# Editing a minibinder against a bacterial DUF2000 protein

The target is a bacterial DUF2000 domain-containing protein.

Target sequence: MTAADTRIAIVIDPALPAGLLANTIAGIAIGLGSARPALGAVALTDAAGRRTATITNLPVPVLQAPAEVIRGLLLKALPAPEEAVVVPFPAFARSLHVFADYVAAFPDRDLGTESIDGVGLVGPGKWVRSLTGSLKLLR

Starting minibinder: SSVYRRRFDGATDDEMRQMLRRVVALLPEDSDENRAMKALAREALAKGPGGYDEFFARAEELGLHDAMDFAMVAYNSLP

Predicted starting complex, target first:
Amino acid sequence: MTAADTRIAIVIDPALPAGLLANTIAGIAIGLGSARPALGAVALTDAAGRRTATITNLPVPVLQAPAEVIRGLLLKALPAPEEAVVVPFPAFARSLHVFADYVAAFPDRDLGTESIDGVGLVGPGKWVRSLTGSLKLLR
Amino acid sequence: SSVYRRRFDGATDDEMRQMLRRVVALLPEDSDENRAMKALAREALAKGPGGYDEFFARAEELGLHDAMDFAMVAYNSLP
Repeated sequence: MTAADTRIAIVIDPALPAGLLANTIAGIAIGLGSARPALGAVALTDAAGRRTATITNLPVPVLQAPAEVIRGLLLKALPAPEEAVVVPFPAFARSLHVFADYVAAFPDRDLGTESIDGVGLVGPGKWVRSLTGSLKLLR
Repeated sequence: SSVYRRRFDGATDDEMRQMLRRVVALLPEDSDENRAMKALAREALAKGPGGYDEFFARAEELGLHDAMDFAMVAYNSLP
């Protein structure tokens, strides 16, 4: 059941080169949307009758932190509240060209010791704020 | 200090003014929350840097979380 105070936050390592940073944010955002389809469950029609899907129905603030801080945040976030979603982007995901290989490798990895380039959260606003409250926005 | 205030740590006065101007100009006036946020943003613009702590404190006190998310994305999006 969606609470009235549902929020999104993405935390990203600002040391990533711009293209990797953008790709990491995009991958996390797709993961959030796939796990929470209600974020974009509206079809739109423009003035000329063209139909499209939508961007997310919630703002997506992007915060920054070093990878070590992101890992700590990730471990605090898990296990997530029932209605919440946590999407990690471990650095090793970037070295695997095929998604099936990433899925197959994941059980052999320990997120508590991996380098974590980013994390996405959607859930109760209080929970999101408590996890991310000390972090500044990306610029 | 306010959670919201810390998220803008490192913002220059010019960046704060640009973000606040976007709140005033672009946040829709279709809710009491948004109207309150726009009023706070106008007050902060009038006061300048000395008014920013009050802006964040009042937004948090009034629970303007949706409108604050708009402000955060506006800041992320500055050139």

All structures and binding outcomes here are computed predictions, not measurements.

## Step 1

Is the binder expected to keep, gain or lose binding with Val3Tyr/Arg7Met? It is likely to lose a great deal, so the start remains the working design.

In the binder's first helix, Val3 rests on target Gly133. Binder Arg7 lies against target Leu63 and Leu137, hydrogen-bonds to Thr132 and pairs backbones with Leu137. The variant has no reliable placement, and neither edit can be blamed alone.

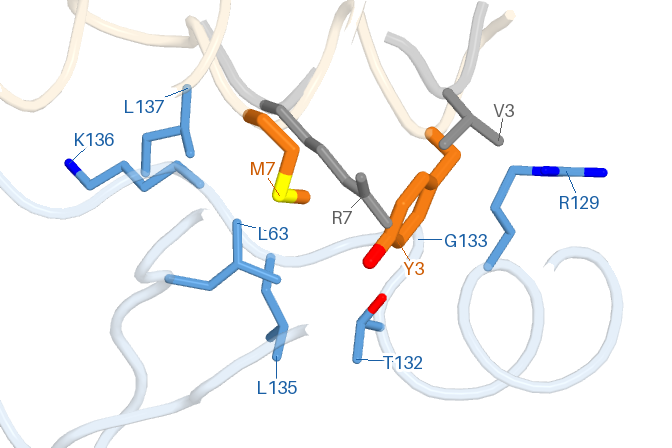
Val3Tyr/Arg7Met overlaid on the earlier pose, with old side chains gray, new ones orange, and target residues including Leu63, Gly133 and Leu137 blue. Throughout, dashed lines are the polar contacts of just the one model drawn; the text goes by what most predictions agree on, which may be fewer bonds.

## Step 2

How does predicted affinity change with Asp9Gln/Asp66Trp? It falls sharply, and both edits are dropped.

Binder Asp9, in a loop, only brushes target Lys136, while Asp66 in the fifth helix forms a salt bridge with target Arg7. Tryptophan cannot supply that charge, a possible cause, though the variant's pose is too uncertain to tell.

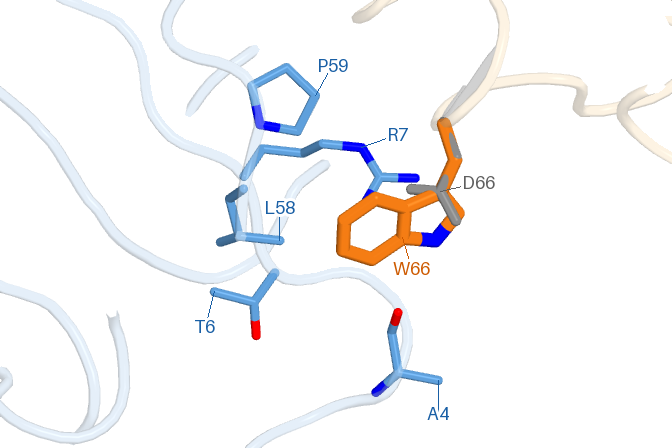
Asp66Trp overlaid on the earlier pose, near target Ala4, Arg7 and Pro59.

## Step 3

Does Arg7Tyr in the binder enhance predicted binding? No, it greatly diminishes it, so arginine stays.

The model no longer settles on a bound arrangement. The rigid tyrosine may fit poorly where flexible arginine reaches target Leu63, Thr132 and Leu137.

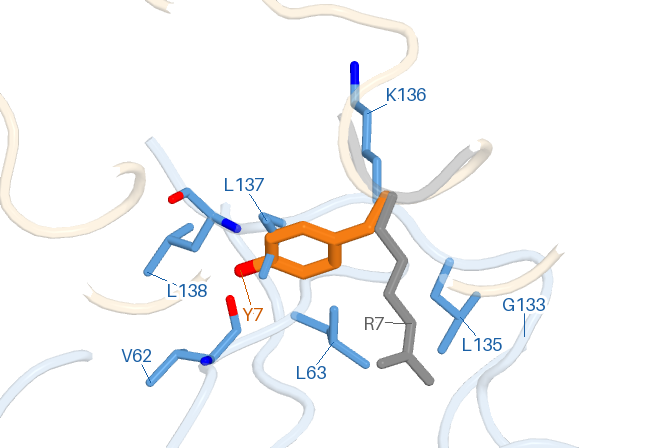
Arg7Tyr overlaid on the earlier pose, among target Leu63, Gly133 and Leu137.

## Step 4

Does Val3Pro/Arg7His raise predicted binding? It does, and both edits enter the working design.

Binder His7 keeps arginine's contacts with target Leu63 and Leu137, adds packing against Gly133, and trades the Thr132 hydrogen bond for one to the Leu135 backbone. Binder Pro3 only grazes Gly133. Elsewhere, binder His65 gains a hydrogen bond to target Arg129, and binder Asp66 settles against target Arg7. The compact histidine ring may suit this site, though proline could share the credit.

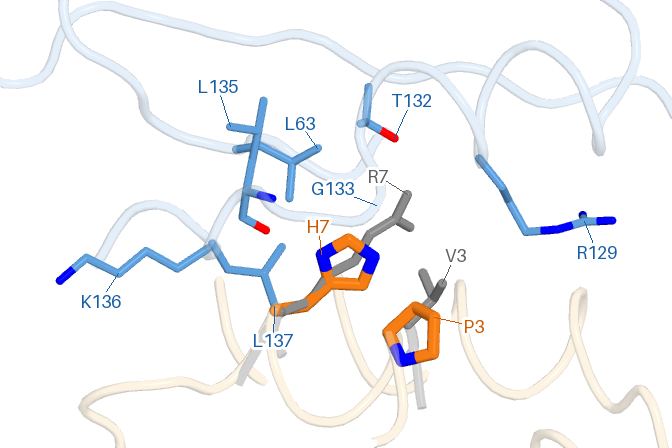
Val3Pro/Arg7His with target Leu63, Gly133, Leu135 and Leu137.

## Step 5

Is Phe8Trp predicted to bind worse than the working design? Yes, far worse, so Phe8 stays.

Either ring touches target Leu137, but three binder residues give something up: His65 its hydrogen bond to target Arg129, Asp66 its packing against target Arg7, and Val73 its contact with target Pro61. The larger ring may shift how the fifth helix sits.

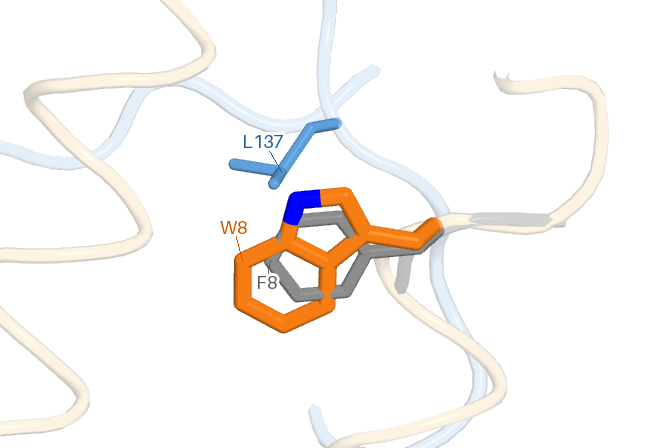
Phe8Trp beside target Leu137.

## Step 6

Is predicted binding better, worse or the same with Tyr4Phe/His65Asp? It is better, and both edits carry forward.

Where binder His65 touches and hydrogen-bonds to target Arg129, Asp65 forms a salt bridge, and its backbone also bonds to target Arg7. Binder Phe4 skims Arg129, whereas Tyr4 has no steady contact, and binder Asp9 now rests against target Lys136. An acid near two arginines plausibly helps, but its effect is not isolated.

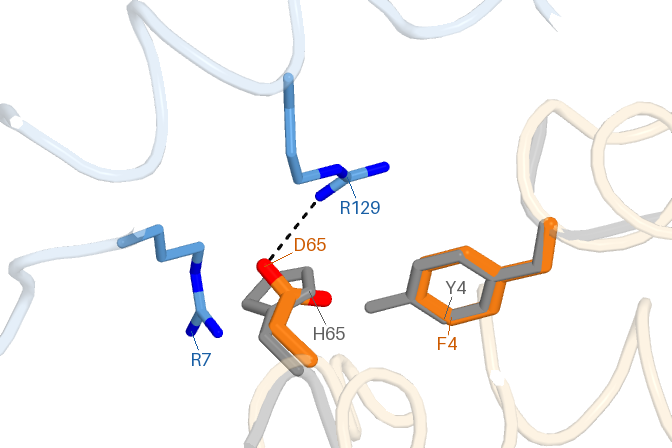
Tyr4Phe/His65Asp with target Arg7 and Arg129.

## Step 7

Should we expect Asp9Phe/Tyr75Phe to keep, gain or lose binding? A heavy loss is predicted, and neither edit is kept.

The pair removes the binder's acid beside target Lys136 and the hydroxyl from a ring lying against target Leu137 and Arg139. Either polar group could matter near these basic residues, but no dependable pose emerges to show which.

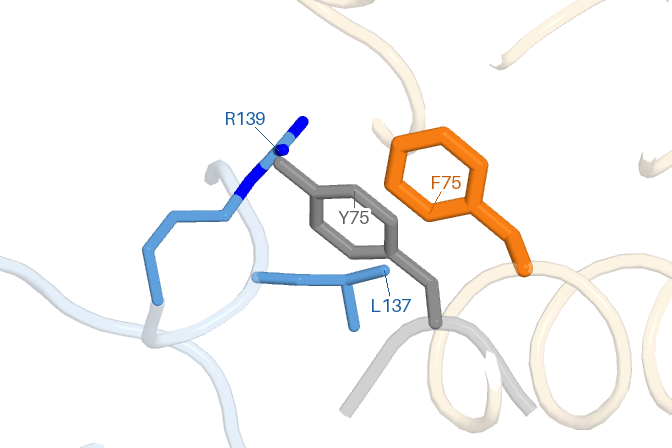
Tyr75Phe with target Leu137 and Arg139.

## Step 8

What happens to predicted affinity with Asp66Gln/Leu78Tyr? It drops steeply, leaving the working design unchanged.

Binder Gln66 removes a like charge near target Asp5, but sacrifices the salt bridge to target Arg7 and only brushes Ala4. Binder Tyr78 loses leucine's backbone hydrogen bond to target Arg139. New packing between binder Glu15 and Arg139 apparently cannot compensate.

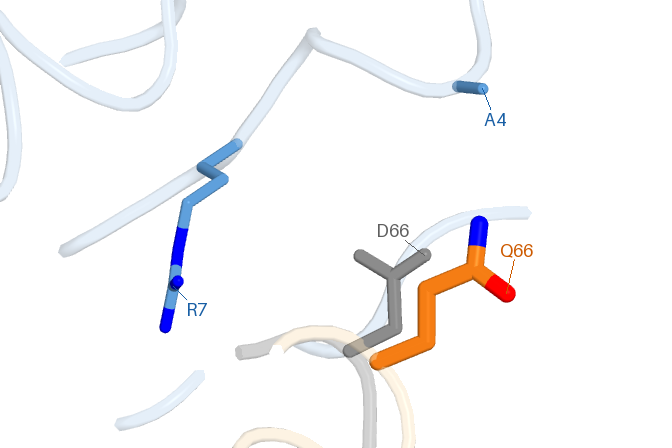
Asp66Gln with target Ala4 and Arg7.

## Step 9

Is modelled binding enhanced by Leu78Glu? No, it is much diminished, and Leu78 stays.

An acid near target Arg139 sounds attractive, yet binder Glu78 makes no lasting contact, and the backbone hydrogen bond to Arg139 disappears. Leucine may help position the binder's tail for that bond.

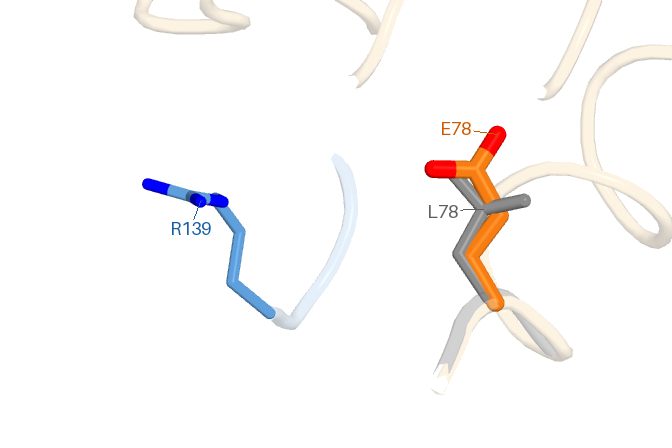
Leu78Glu beside target Arg139.

## Step 10

Does Tyr75Phe/Asn76Gln raise predicted binding? It doesn't; it lowers it greatly, and the pair is discarded.

Binder Phe75 still lies against target Leu137 and Arg139, and Gln76, like asparagine, bonds to the backbones of target Val62 and Leu138. Binder Arg6 gains contact with target Ser134, but binder Asp9 loses its packing against Lys136 and binder Pro79 its bond to Arg139, suggesting a subtle shift.

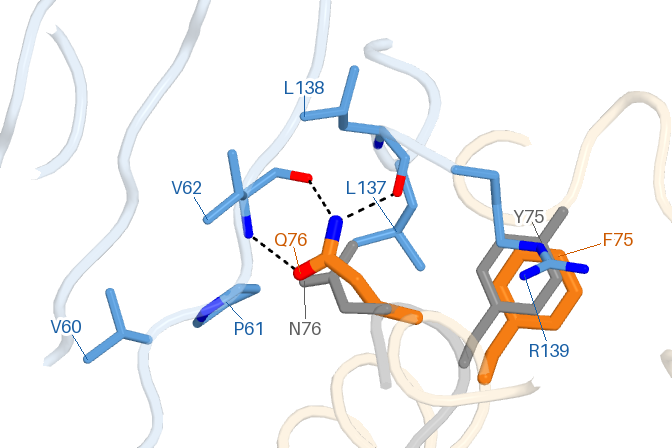
Tyr75Phe/Asn76Gln with target Val62, Leu137, Leu138 and Arg139.

## Step 11

Is Asn76Gln alone worse than the working design? Yes, its predicted binding is far worse, so Asn76 remains.

The bonds to target Val62 and Leu138 survive, and binder Arg6 again meets target Ser134, but binder His7 loses touch with target Leu63. Glutamine's extra methylene may preserve the local bonds at the expense of fit elsewhere.

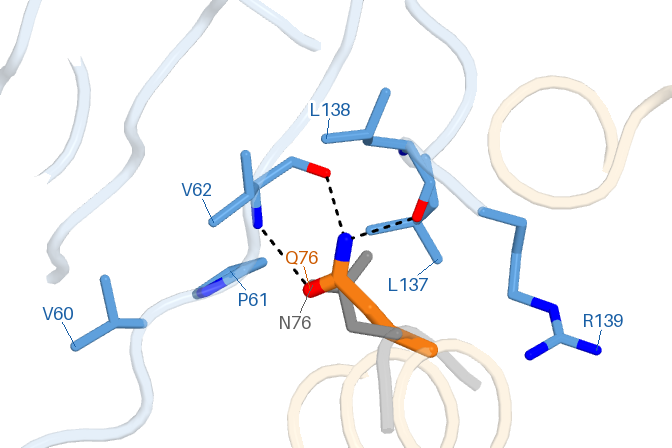
Asn76Gln with target Val62 and Leu138.

## Step 12

Does His7Lys leave predicted binding better, worse or the same? Much worse, and the edit is set aside.

Binder Lys7 holds on to target Leu137, bonds to the Gly133 backbone and touches Ser134, but gives up the Leu63 packing and the Leu135 bond. A slender, charged chain probably covers this hydrophobic patch less well than histidine.

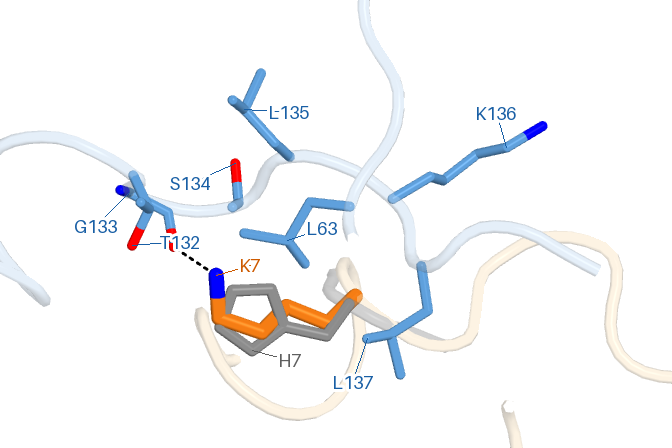
His7Lys among target Leu63, Gly133, Ser134 and Leu137.

## Step 13

Is His7Val/Asp66Trp likely to keep, gain or lose binding? It is predicted to lose badly, so neither edit survives.

No trustworthy complex emerges. Valine may be too short to span target Leu63 and Leu137, while tryptophan again removes the binder's salt bridge from position 66 to target Arg7.

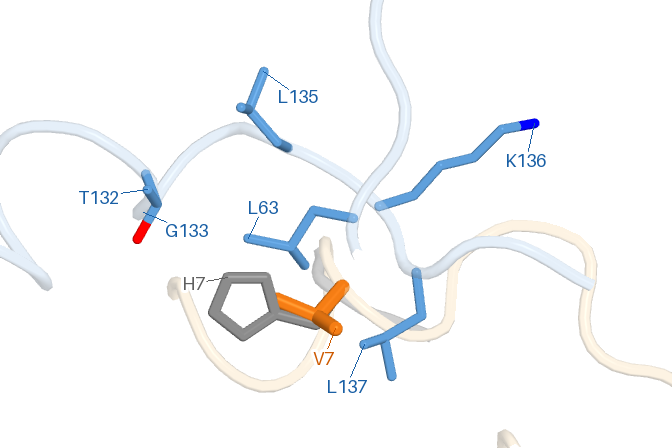
His7Val overlaid on the earlier pose, near target Leu63 and Leu137.

## Step 14

How does predicted affinity respond to His7Tyr/Met72Ile? It plunges, and the working design stands.

Binder Met72 lies across target Pro61 and Leu137, a reach that branched isoleucine may lack. Tyrosine at binder position 7 again accompanies an uncertain pose, although the two effects cannot be separated here.

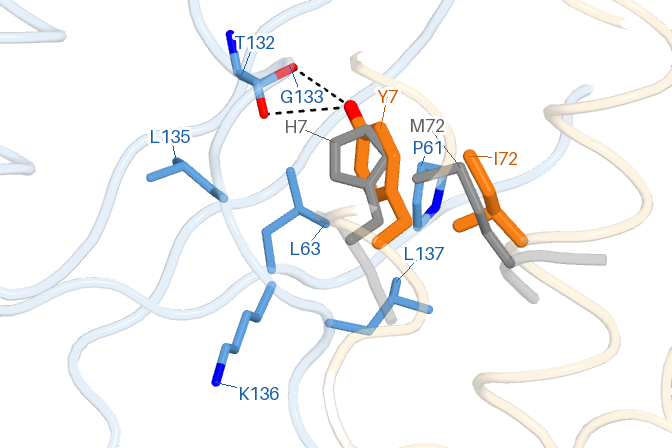
His7Tyr/Met72Ile with target Pro61, Leu63 and Leu137.

## Step 15

Does Phe4Leu/Met37Ile enhance predicted binding? No, it diminishes it, and both edits are left behind.

Binder Leu4 loses phenylalanine's faint touch on target Arg129, and position 37, in the binder's third helix, has no consistent target contact either way. These contacts do little to explain the decline.

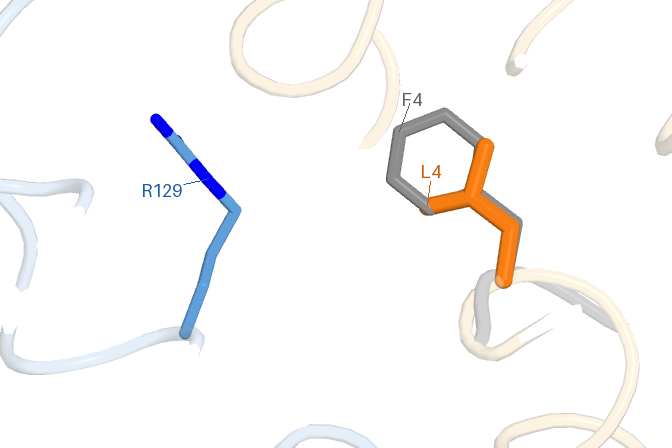
Phe4Leu near target Arg129.

## Step 16

Does Arg6Tyr raise modelled binding? It doesn't; it lowers it, so Arg6 stays.

Binder Arg6 skims the target loop from Gly133 to Lys136, and tyrosine does much the same, missing only Ser134. Such light contacts offer no clear cause.

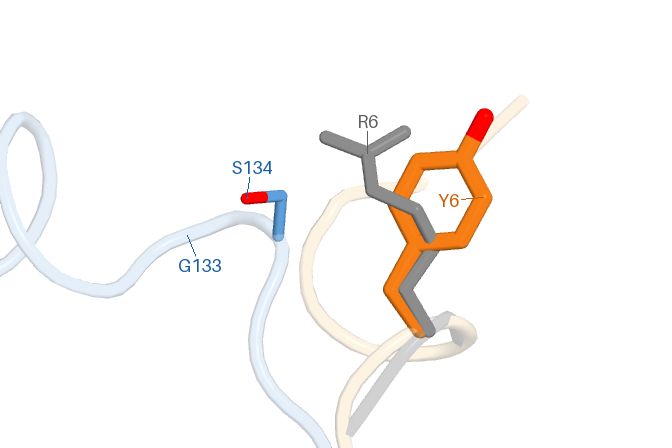
Arg6Tyr with target Gly133 and Ser134.

## Step 17

Is His7Phe predicted to bind worse than the working design? No, it is better, and the edit is adopted.

Binder Phe7 gives up the hydrogen bond to target Leu135, but keeps the Leu63, Gly133 and Leu137 contacts and also reaches Arg129. That arginine gains a backbone hydrogen bond from binder Asp65 and a salt bridge with binder Asp69. A nonpolar ring seems to suit the two leucines, and tyrosine's poor showing, albeit in earlier designs, suggests that an added hydroxyl is unwelcome.

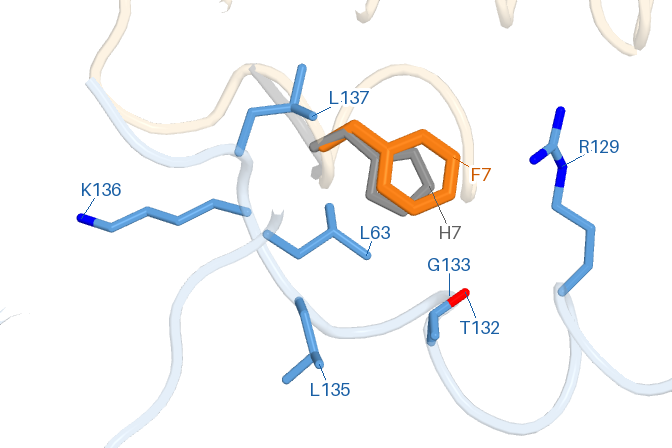
His7Phe among target Leu63, Arg129, Gly133 and Leu137.

## Step 18

Is Asp66Phe/Asn76Leu better, worse or the same for predicted binding? It is far worse, and neither edit is retained.

The binder cannot be placed with confidence. These hydrophobic side chains can make neither Asp66's salt bridge to target Arg7 nor Asn76's hydrogen bonds to target Val62 and Leu138, and either loss could be responsible.

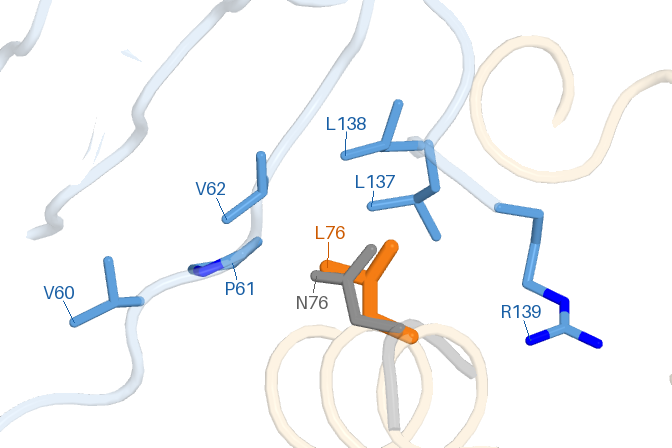
Asn76Leu overlaid on the earlier pose, near target Val62 and Leu138.

## Step 19

Would Glu15Met/Leu78Glu keep, gain or lose binding? The prediction is a large loss, so both edits are rejected.

In the working design, binder Glu15 holds target Arg139 through a salt bridge, and Leu78 through a backbone hydrogen bond. The variant's pose is unresolved, and since Leu78Glu is damaging alone, the cost of Glu15Met is unknown.

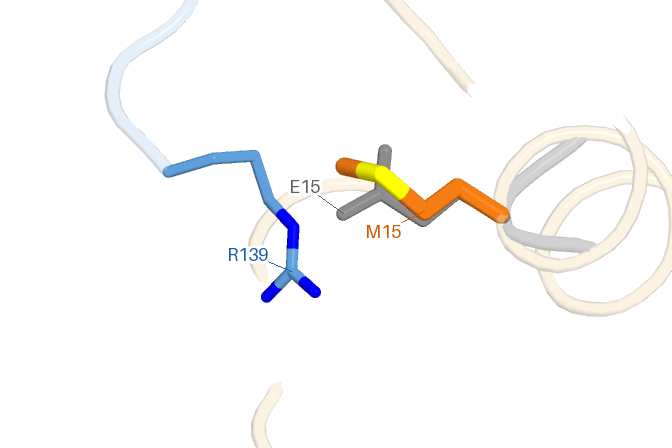
Glu15Met overlaid on the earlier pose, beside target Arg139.

## What this target wants

The best design carries Val3Pro/Tyr4Phe/Arg7Phe/His65Asp and is predicted to bind far better than the start.

Final sequence: SSPFRRFFDGATDDEMRQMLRRVVALLPEDSDENRAMKALAREALAKGPGGYDEFFARAEELGLDDAMDFAMVAYNSLP

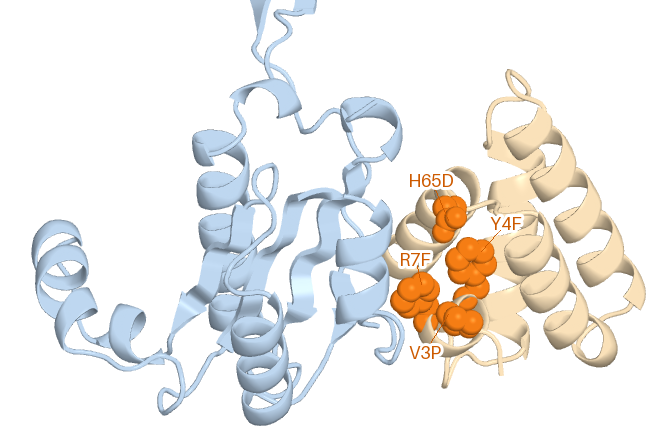
The whole final complex, with the target pale blue, the binder pale orange, and side chains that differ from the start as orange spheres.

The predictions favor phenylalanine at binder position 7, covering target Leu63 and Leu137 while pairing backbones with Leu137. Binder Phe8, Met72 and Tyr75 also gather around Leu137, and Val73 covers target Pro59 and Pro61.

Around this hydrophobic center, they favor acids facing the target's arginines: binder Asp65, Asp66 and Asp69 toward Arg7 and Arg129, and Glu15 toward Arg139. They also favor the short amide of binder Asn76 against the target backbone, and Leu78 in the tail that bonds to Arg139.

They argue against tyrosine or lysine at binder position 7, tyrosine at 6, tryptophan at 8, glutamine at 76 and glutamate at 78. Replacing Asp66 also looks risky, though that evidence comes only from paired edits.